The target is a DUF7689 domain-containing protein from Microcystis: MCIVIINGDSHITSRRTPYYNSFAWAVNDQERWWFPDRFETEYWPAGIPRENTLSAFIDAYRTEHFEVCPIGDPNLEFSPNGFFVEKIAIYTINGSPSHACRQLNTGRWTSKIGVREDVRHEFVEHFIVEIEGIPDILNLGNRSIIMRRIHH

The starting design is an 81-residue minibinder: MSEKSKPLSEEQKEYLAEIVDLLYKEGGLSSEEKEKYKEELKNKSISLGEFKDYLSKKNPALRYYQAFQSFLRFVDKVLKN

The binder's first helix lies against the target's Arg38, Phe39, Asn52 and Ser96. Its fifth helix meets the target's aromatic Phe23, Trp33 and Phe35, and its fourth reaches Arg116 and nearby hydrophobic residues. All structures and effects on binding here are computed, not measured. Each trial changes the baseline, the best binder so far.

## Trial 1: positions 69 and 74

The binder's Gln69 rests on the target's Trp33 and Val115, and its Phe74 on Phe39. Does Q69F+F74A improve predicted recognition?

No, it worsens, and no reliable binding mode emerges. Losing the ring at 74 or crowding 69 could be responsible.

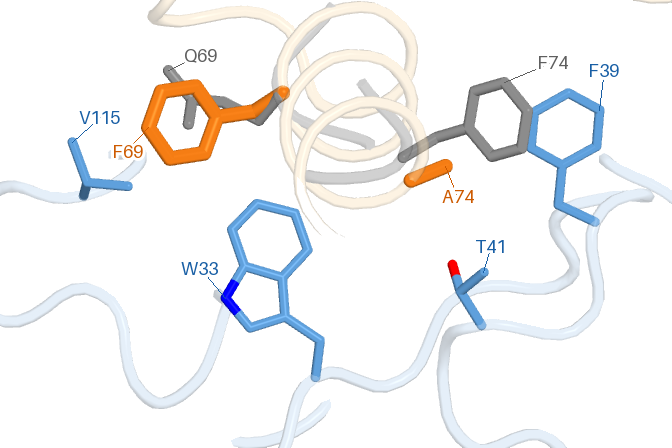
Q69F+F74A by target Trp33, Phe39 and Val115, with old side chains gray, new ones orange and target residues blue. Here and below, any dashes link polar atoms that lie close in one sampled model; only those that persist from model to model count as bonds in the text.

## Trial 2: positions 49 and 66

The binder's Gly49 makes no lasting contact, while Gln66 hydrogen-bonds to the target's Asn21 and Ser22. Is predicted binding better after G49E+Q66E?

Yes, and this becomes the baseline. Glu66 keeps those bonds and adds one to the target's Ser22 backbone, plausibly because a carboxylate is a strong acceptor. Glu49 stays off the interface, though its share is unknown. The binder's Glu26 also gains bonds to the target's Asn52 and Ser96.

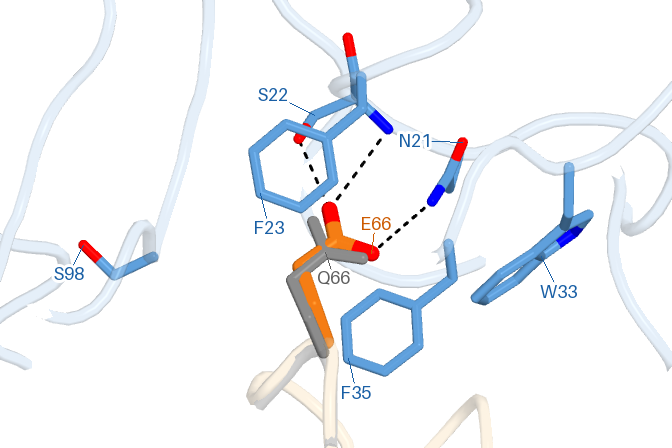
Q66E by target Asn21, Ser22 and Phe23.

## Trial 3: positions 11 and 26

Besides making those bonds, the binder's Glu26 lies against the target's Ile93, while Glu11 touches Phe39. Does E11R+E26D help or harm in the model?

It harms badly. Arg11 leaves the target's Phe39, and Asp26, perhaps too short, only grazes its former partners.

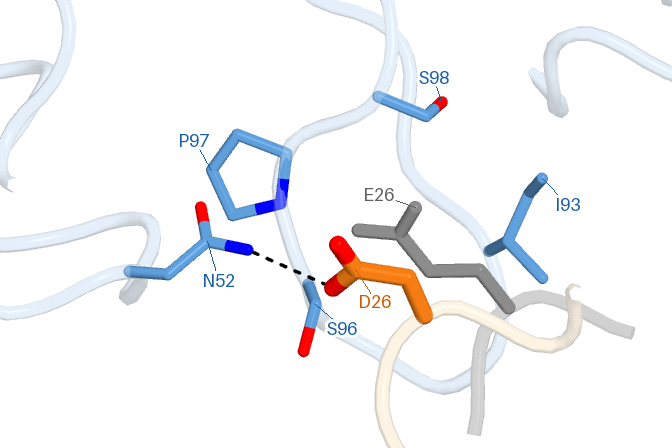
E26D by target Asn52, Ile93 and Ser96.

## Trial 4: positions 64 and 67

The binder's Tyr64 covers the target's Ile131 and Leu138, and Ala67 brushes Phe35. Does predicted binding rise after Y64H+A67L?

No, it falls sharply. His64 keeps its neighbors and Leu67 presses on the target's Phe35, but the binder shifts and its first helix loses contacts. Extra bulk at 67 may act as a wedge.

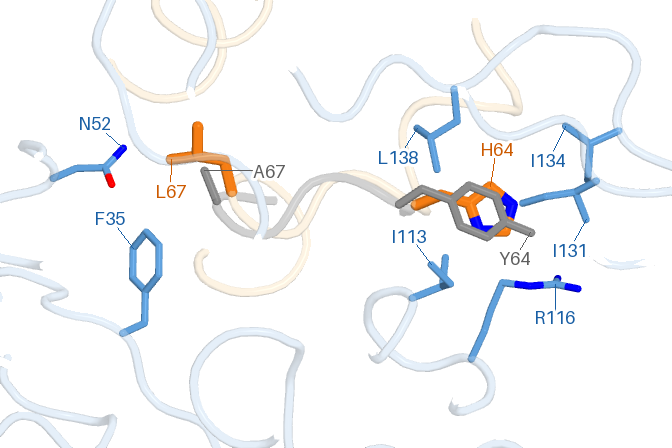
Y64H+A67L by target Phe35, Ile131 and Leu138.

## Trial 5: positions 15 and 22

The binder's Tyr15 spans the target's Arg38 and Phe39, and Leu22 sits on Asn52. Is Y15L+L22A predicted to be better, worse or tied?

Much worse. Leu15 holds only the target's Phe39, and Ala22 loses touch. The smaller side chains probably leave the first helix poorly seated.

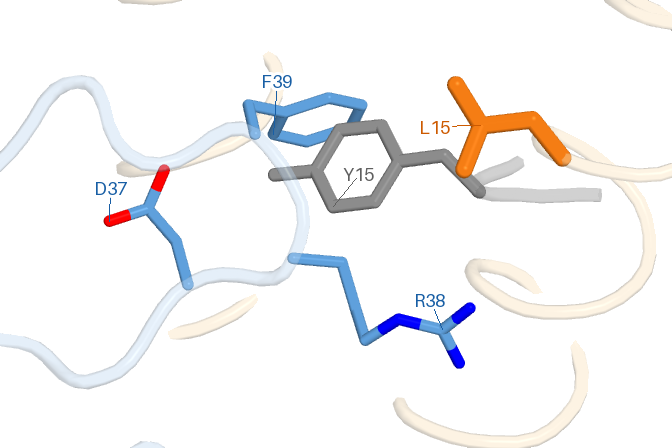
Y15L by target Arg38 and Phe39.

## Trial 6: positions 22 and 73

The binder's Arg73 forms a salt bridge with the target's Glu42 and touches Trp33 and the Pro18 backbone. Leu22 meets the target's Asn52. Does L22N+R73E improve modelled recognition?

No, it worsens greatly, with no dependable placement of the binder. Glu73 would likely repel the target's Glu42, though losing Leu22 may matter too.

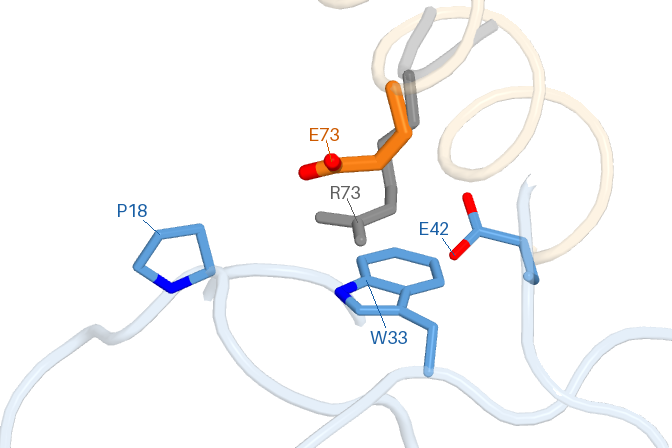
R73E by target Pro18, Trp33 and Glu42.

## Trial 7: positions 12 and 26

The binder's Gln12 has no regular partner, and Glu26 hydrogen-bonds to the target's Asn52 and Ser96. Is computed binding better after Q12Y+E26L?

It is, and both changes join the baseline. Tyr12 meets the target's Phe39, while Leu26 trades hydrogen bonds for packing against Ser96 and Ser98. Burying more nonpolar surface at either place could explain the gain.

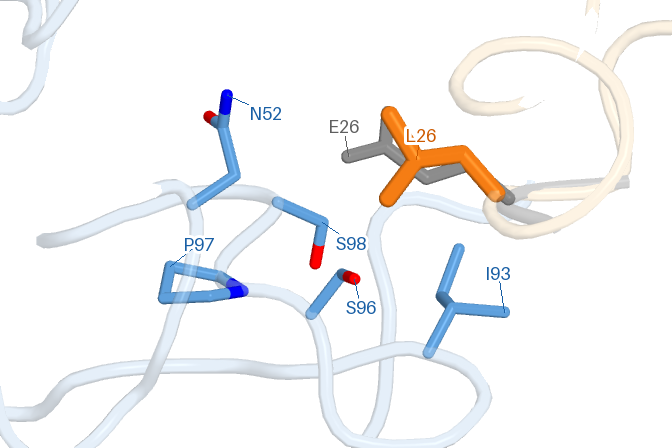
E26L by target Asn52, Ser96 and Ser98.

## Trial 8: positions 25, 26 and 66

The binder's Lys25 bonds to the target's Asn94 and Ser96, Leu26 lies on Ser96 and Ser98, and Glu66 bonds to Asn21 and Ser22. Does K25E+L26N+E66F help or harm predicted binding?

It does considerable harm. Glu25 retains its hydrogen bonds, but Asn26 hardly touches the target. Phe66 settles against the target's Phe23 and Phe35, yet its ring cannot replace glutamate's bonds, a likely cost.

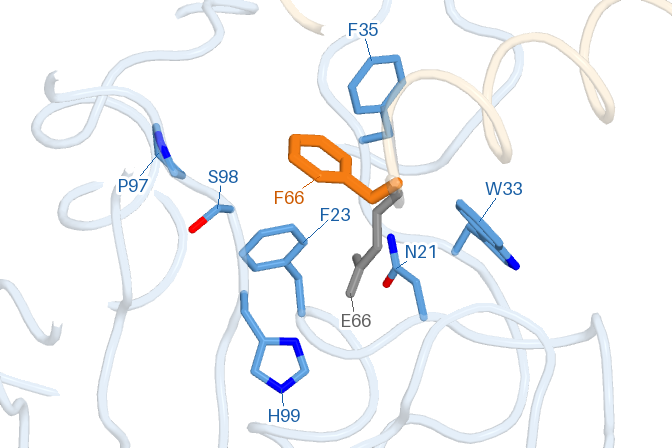
E66F by target Asn21, Phe23 and Phe35.

## Trial 9: positions 25 and 65

The binder's Lys25 touches the target's Asn94 and Ser96, while Tyr65, in a loop, has no stable contact. Does modelled binding rise after K25E+Y65D?

No, it drops steeply, and the complex becomes uncertain. Both changes add negative charge, but the contacts offer no clear explanation.

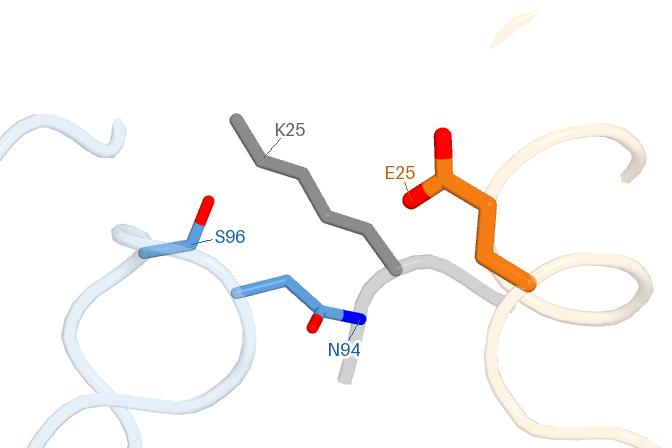
K25E by target Asn94 and Ser96.

## Trial 10: positions 14 and 69

The binder's Glu14 pairs with the target's Arg38, and Gln69 rests on Trp33 and Val115. Does E14A+Q69R come out better, worse or tied in the prediction?

Worse. Arg69 keeps the same neighbors, while Ala14 gives up the salt bridge. Either that loss or the new charge at 69 may be the cause.

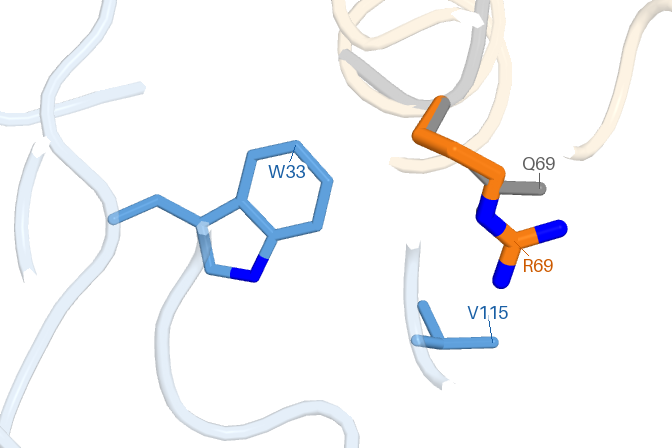
Q69R by target Trp33 and Val115.

## Trial 11: positions 22, 26 and 60

The binder's Leu22 and Leu26 cover the target's Asn52, Ser96 and Ser98, while Pro60 has no consistent contact. Does L22S+L26N+P60G improve predicted recognition?

No, it is far poorer. Ser22 and Asn26 only skim the surface, and Gly60 grazes the target's Ile134. Lost packing is a likely reason, and glycine may also loosen the fourth helix.

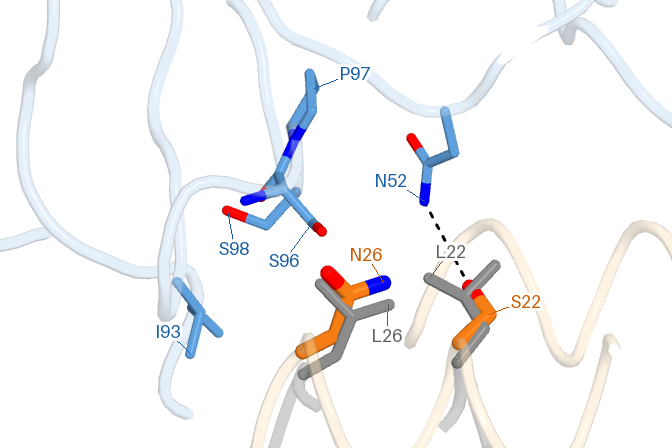
L22S+L26N by target Asn52, Ser96 and Ser98.

## Trial 12: positions 12 and 67

The binder's Tyr12 lies on the target's Phe39, and Ala67 lightly touches Phe35. Is binding expected to be better after Y12M+A67F?

No, it is worse. Met12 loses its partner. Phe67 reaches the target's Phe35, but the binder's Leu22 and Leu26 slip from their usual contacts, again suggesting little room at 67.

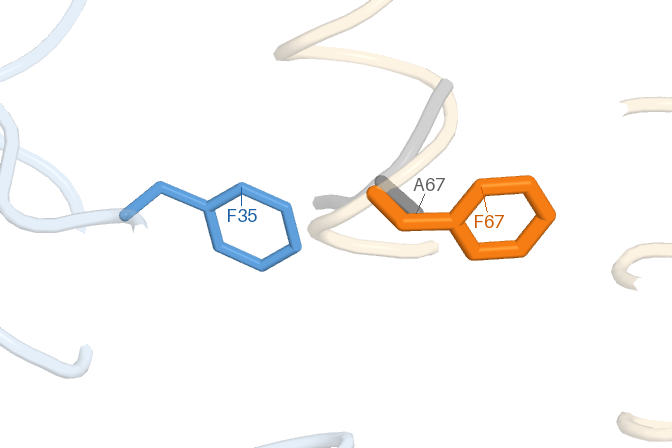
A67F by target Phe35.

## Trial 13: positions 14 and 74

The binder's Glu14 has its salt bridge to the target's Arg38, and Phe74 meets Phe39. Does E14F+F74V help or harm the computed interaction?

It harms. Phe14 lies against the target's Arg38, and Val74 touches Asp37, Phe39 and Thr41. These contacts apparently do not make up for a charge pair and a ring-to-ring contact.

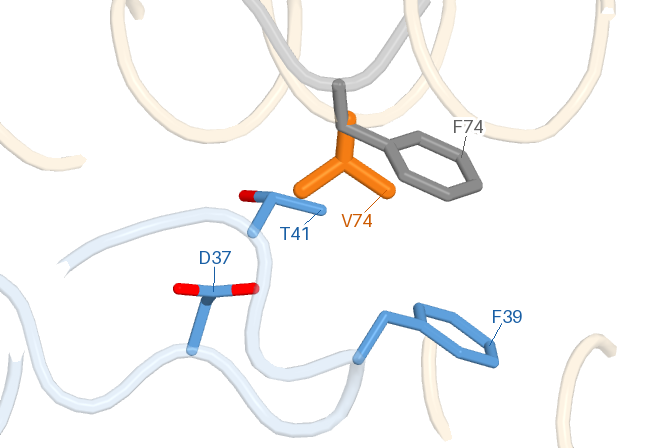
F74V by target Asp37, Phe39 and Thr41.

## Trial 14: positions 16, 40 and 64

The binder's Leu16 and Glu40 are off the interface, while Tyr64 leans on the target's Arg116, Ile134 and Leu138. Does predicted binding rise after L16A+E40M+Y64E?

Yes, and all three changes enter the baseline. Glu64 forms a salt bridge with the target's Arg116 while packing against Ile131 and Leu138. That pairing is the likeliest reason, although Ala16 and Met40, still away from the target, could act through the fold.

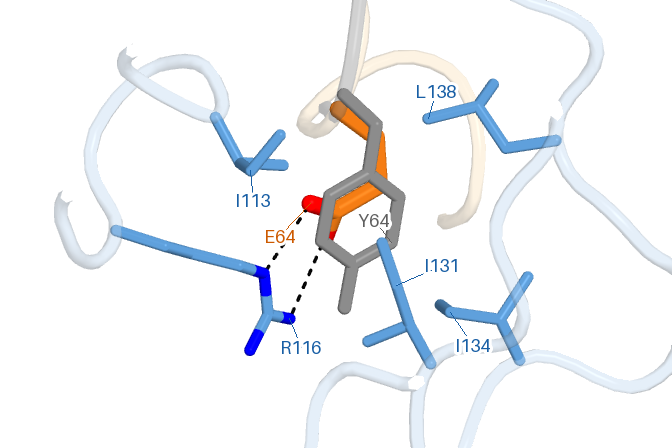
Y64E by target Arg116, Ile131 and Leu138.

## Trial 15: positions 64 and 67

The binder's Glu64 pairs with the target's Arg116, and Ala67 now nestles against Phe35. Is E64S+A67G modelled as better, worse or tied?

Far worse. Ser64 keeps only the target's Leu138, and Gly67 hardly reaches Phe35. The missing salt bridge and a more flexible helix may both contribute.

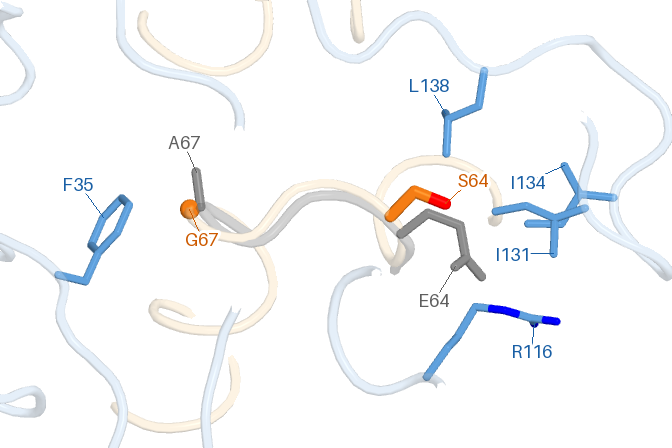
E64S+A67G by target Phe35, Arg116 and Leu138.

## Trial 16: positions 18 and 22

The binder's Glu18 forms a salt bridge with the target's Arg38, and Leu22 sits on Asn52. Does E18D+L22Y improve computed recognition?

No, it worsens markedly. Asp18 keeps the bridge, and Tyr22 extends to the target's Phe35, Ser96 and Pro97 backbone. The contacts do not explain the decline, so touching more is no guarantee.

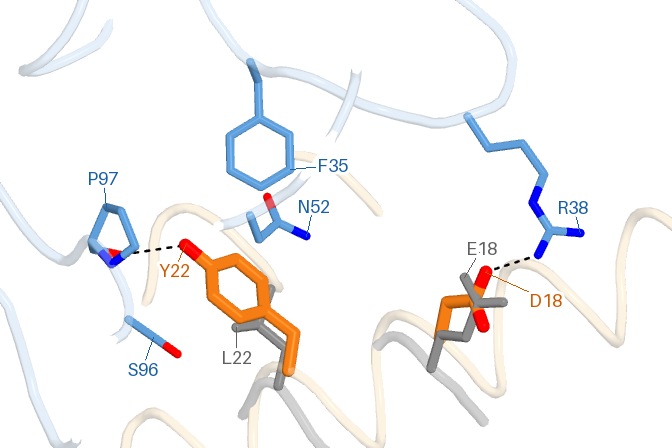
E18D+L22Y by target Phe35, Arg38, Asn52 and Pro97.

## Trial 17: positions 26 and 66

The binder's Leu26 lies on the target's Ser96 and Ser98, and Glu66 hydrogen-bonds to Asn21 and Ser22. Is predicted binding better after L26F+E66I?

No, it is worse. Phe26 spreads onto the target's Ile93 and Pro97, and Ile66 sits among its aromatic rings. As with Phe66, the lost hydrogen bonds may outweigh the added packing.

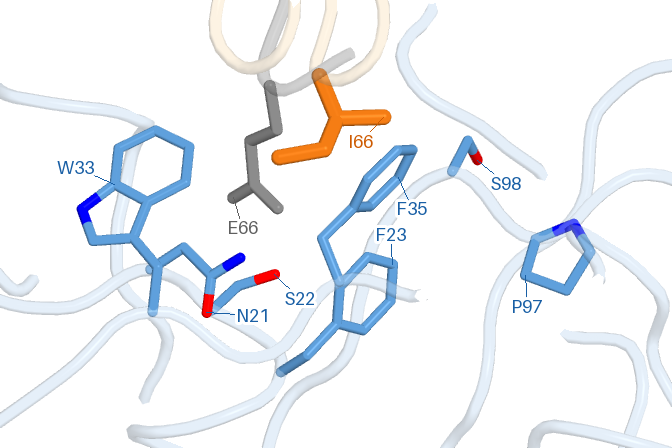
E66I by target Asn21, Ser22, Phe23 and Trp33.

## What the target wants

The best design comes from trial 14 and carries Q12Y+L16A+E26L+E40M+G49E+Y64E+Q66E. It has a confidently modelled interface and is predicted to bind far better than the start.

Its sequence is: MSEKSKPLSEEYKEYAAEIVDLLYKLGGLSSEEKEKYKEMLKNKSISLEEFKDYLSKKNPALREYEAFQSFLRFVDKVLKN

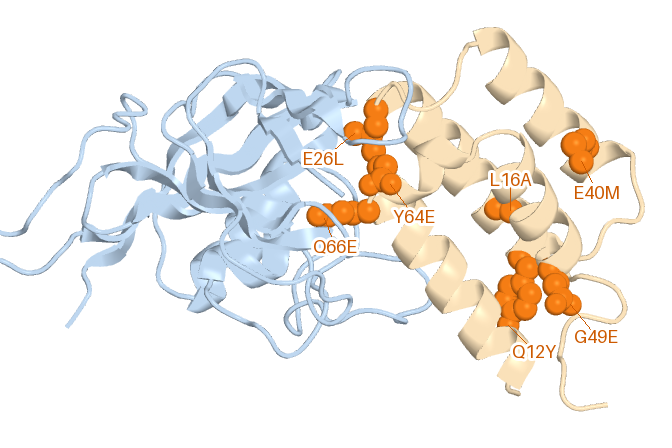
The final complex, with the target pale blue, the binder pale orange and side chains that differ from the start as orange spheres.

Because changes always came in groups, each position's role is an inference. The predictions favor well-placed charges on the binder: Glu66 accepting hydrogen bonds from the target's Asn21 and Ser22, Glu64 facing Arg116, Glu18 facing Arg38, and Arg73 facing Glu42. They also favor aromatic binder residues at 12, 15 and 74 around the target's Phe39, and leucines at 22 and 26 over the target's Asn52, Ser96 and Ser98. Alanine at binder position 67 appears to suit the space beside the target's Phe35, and Glu14, Lys25 and Gln69 are best retained.

The predictions argue against hydrophobic residues at binder position 66, charge reversal at 25 or 73, short polar or aromatic side chains at 22 and 26, and either bulk or glycine at 67.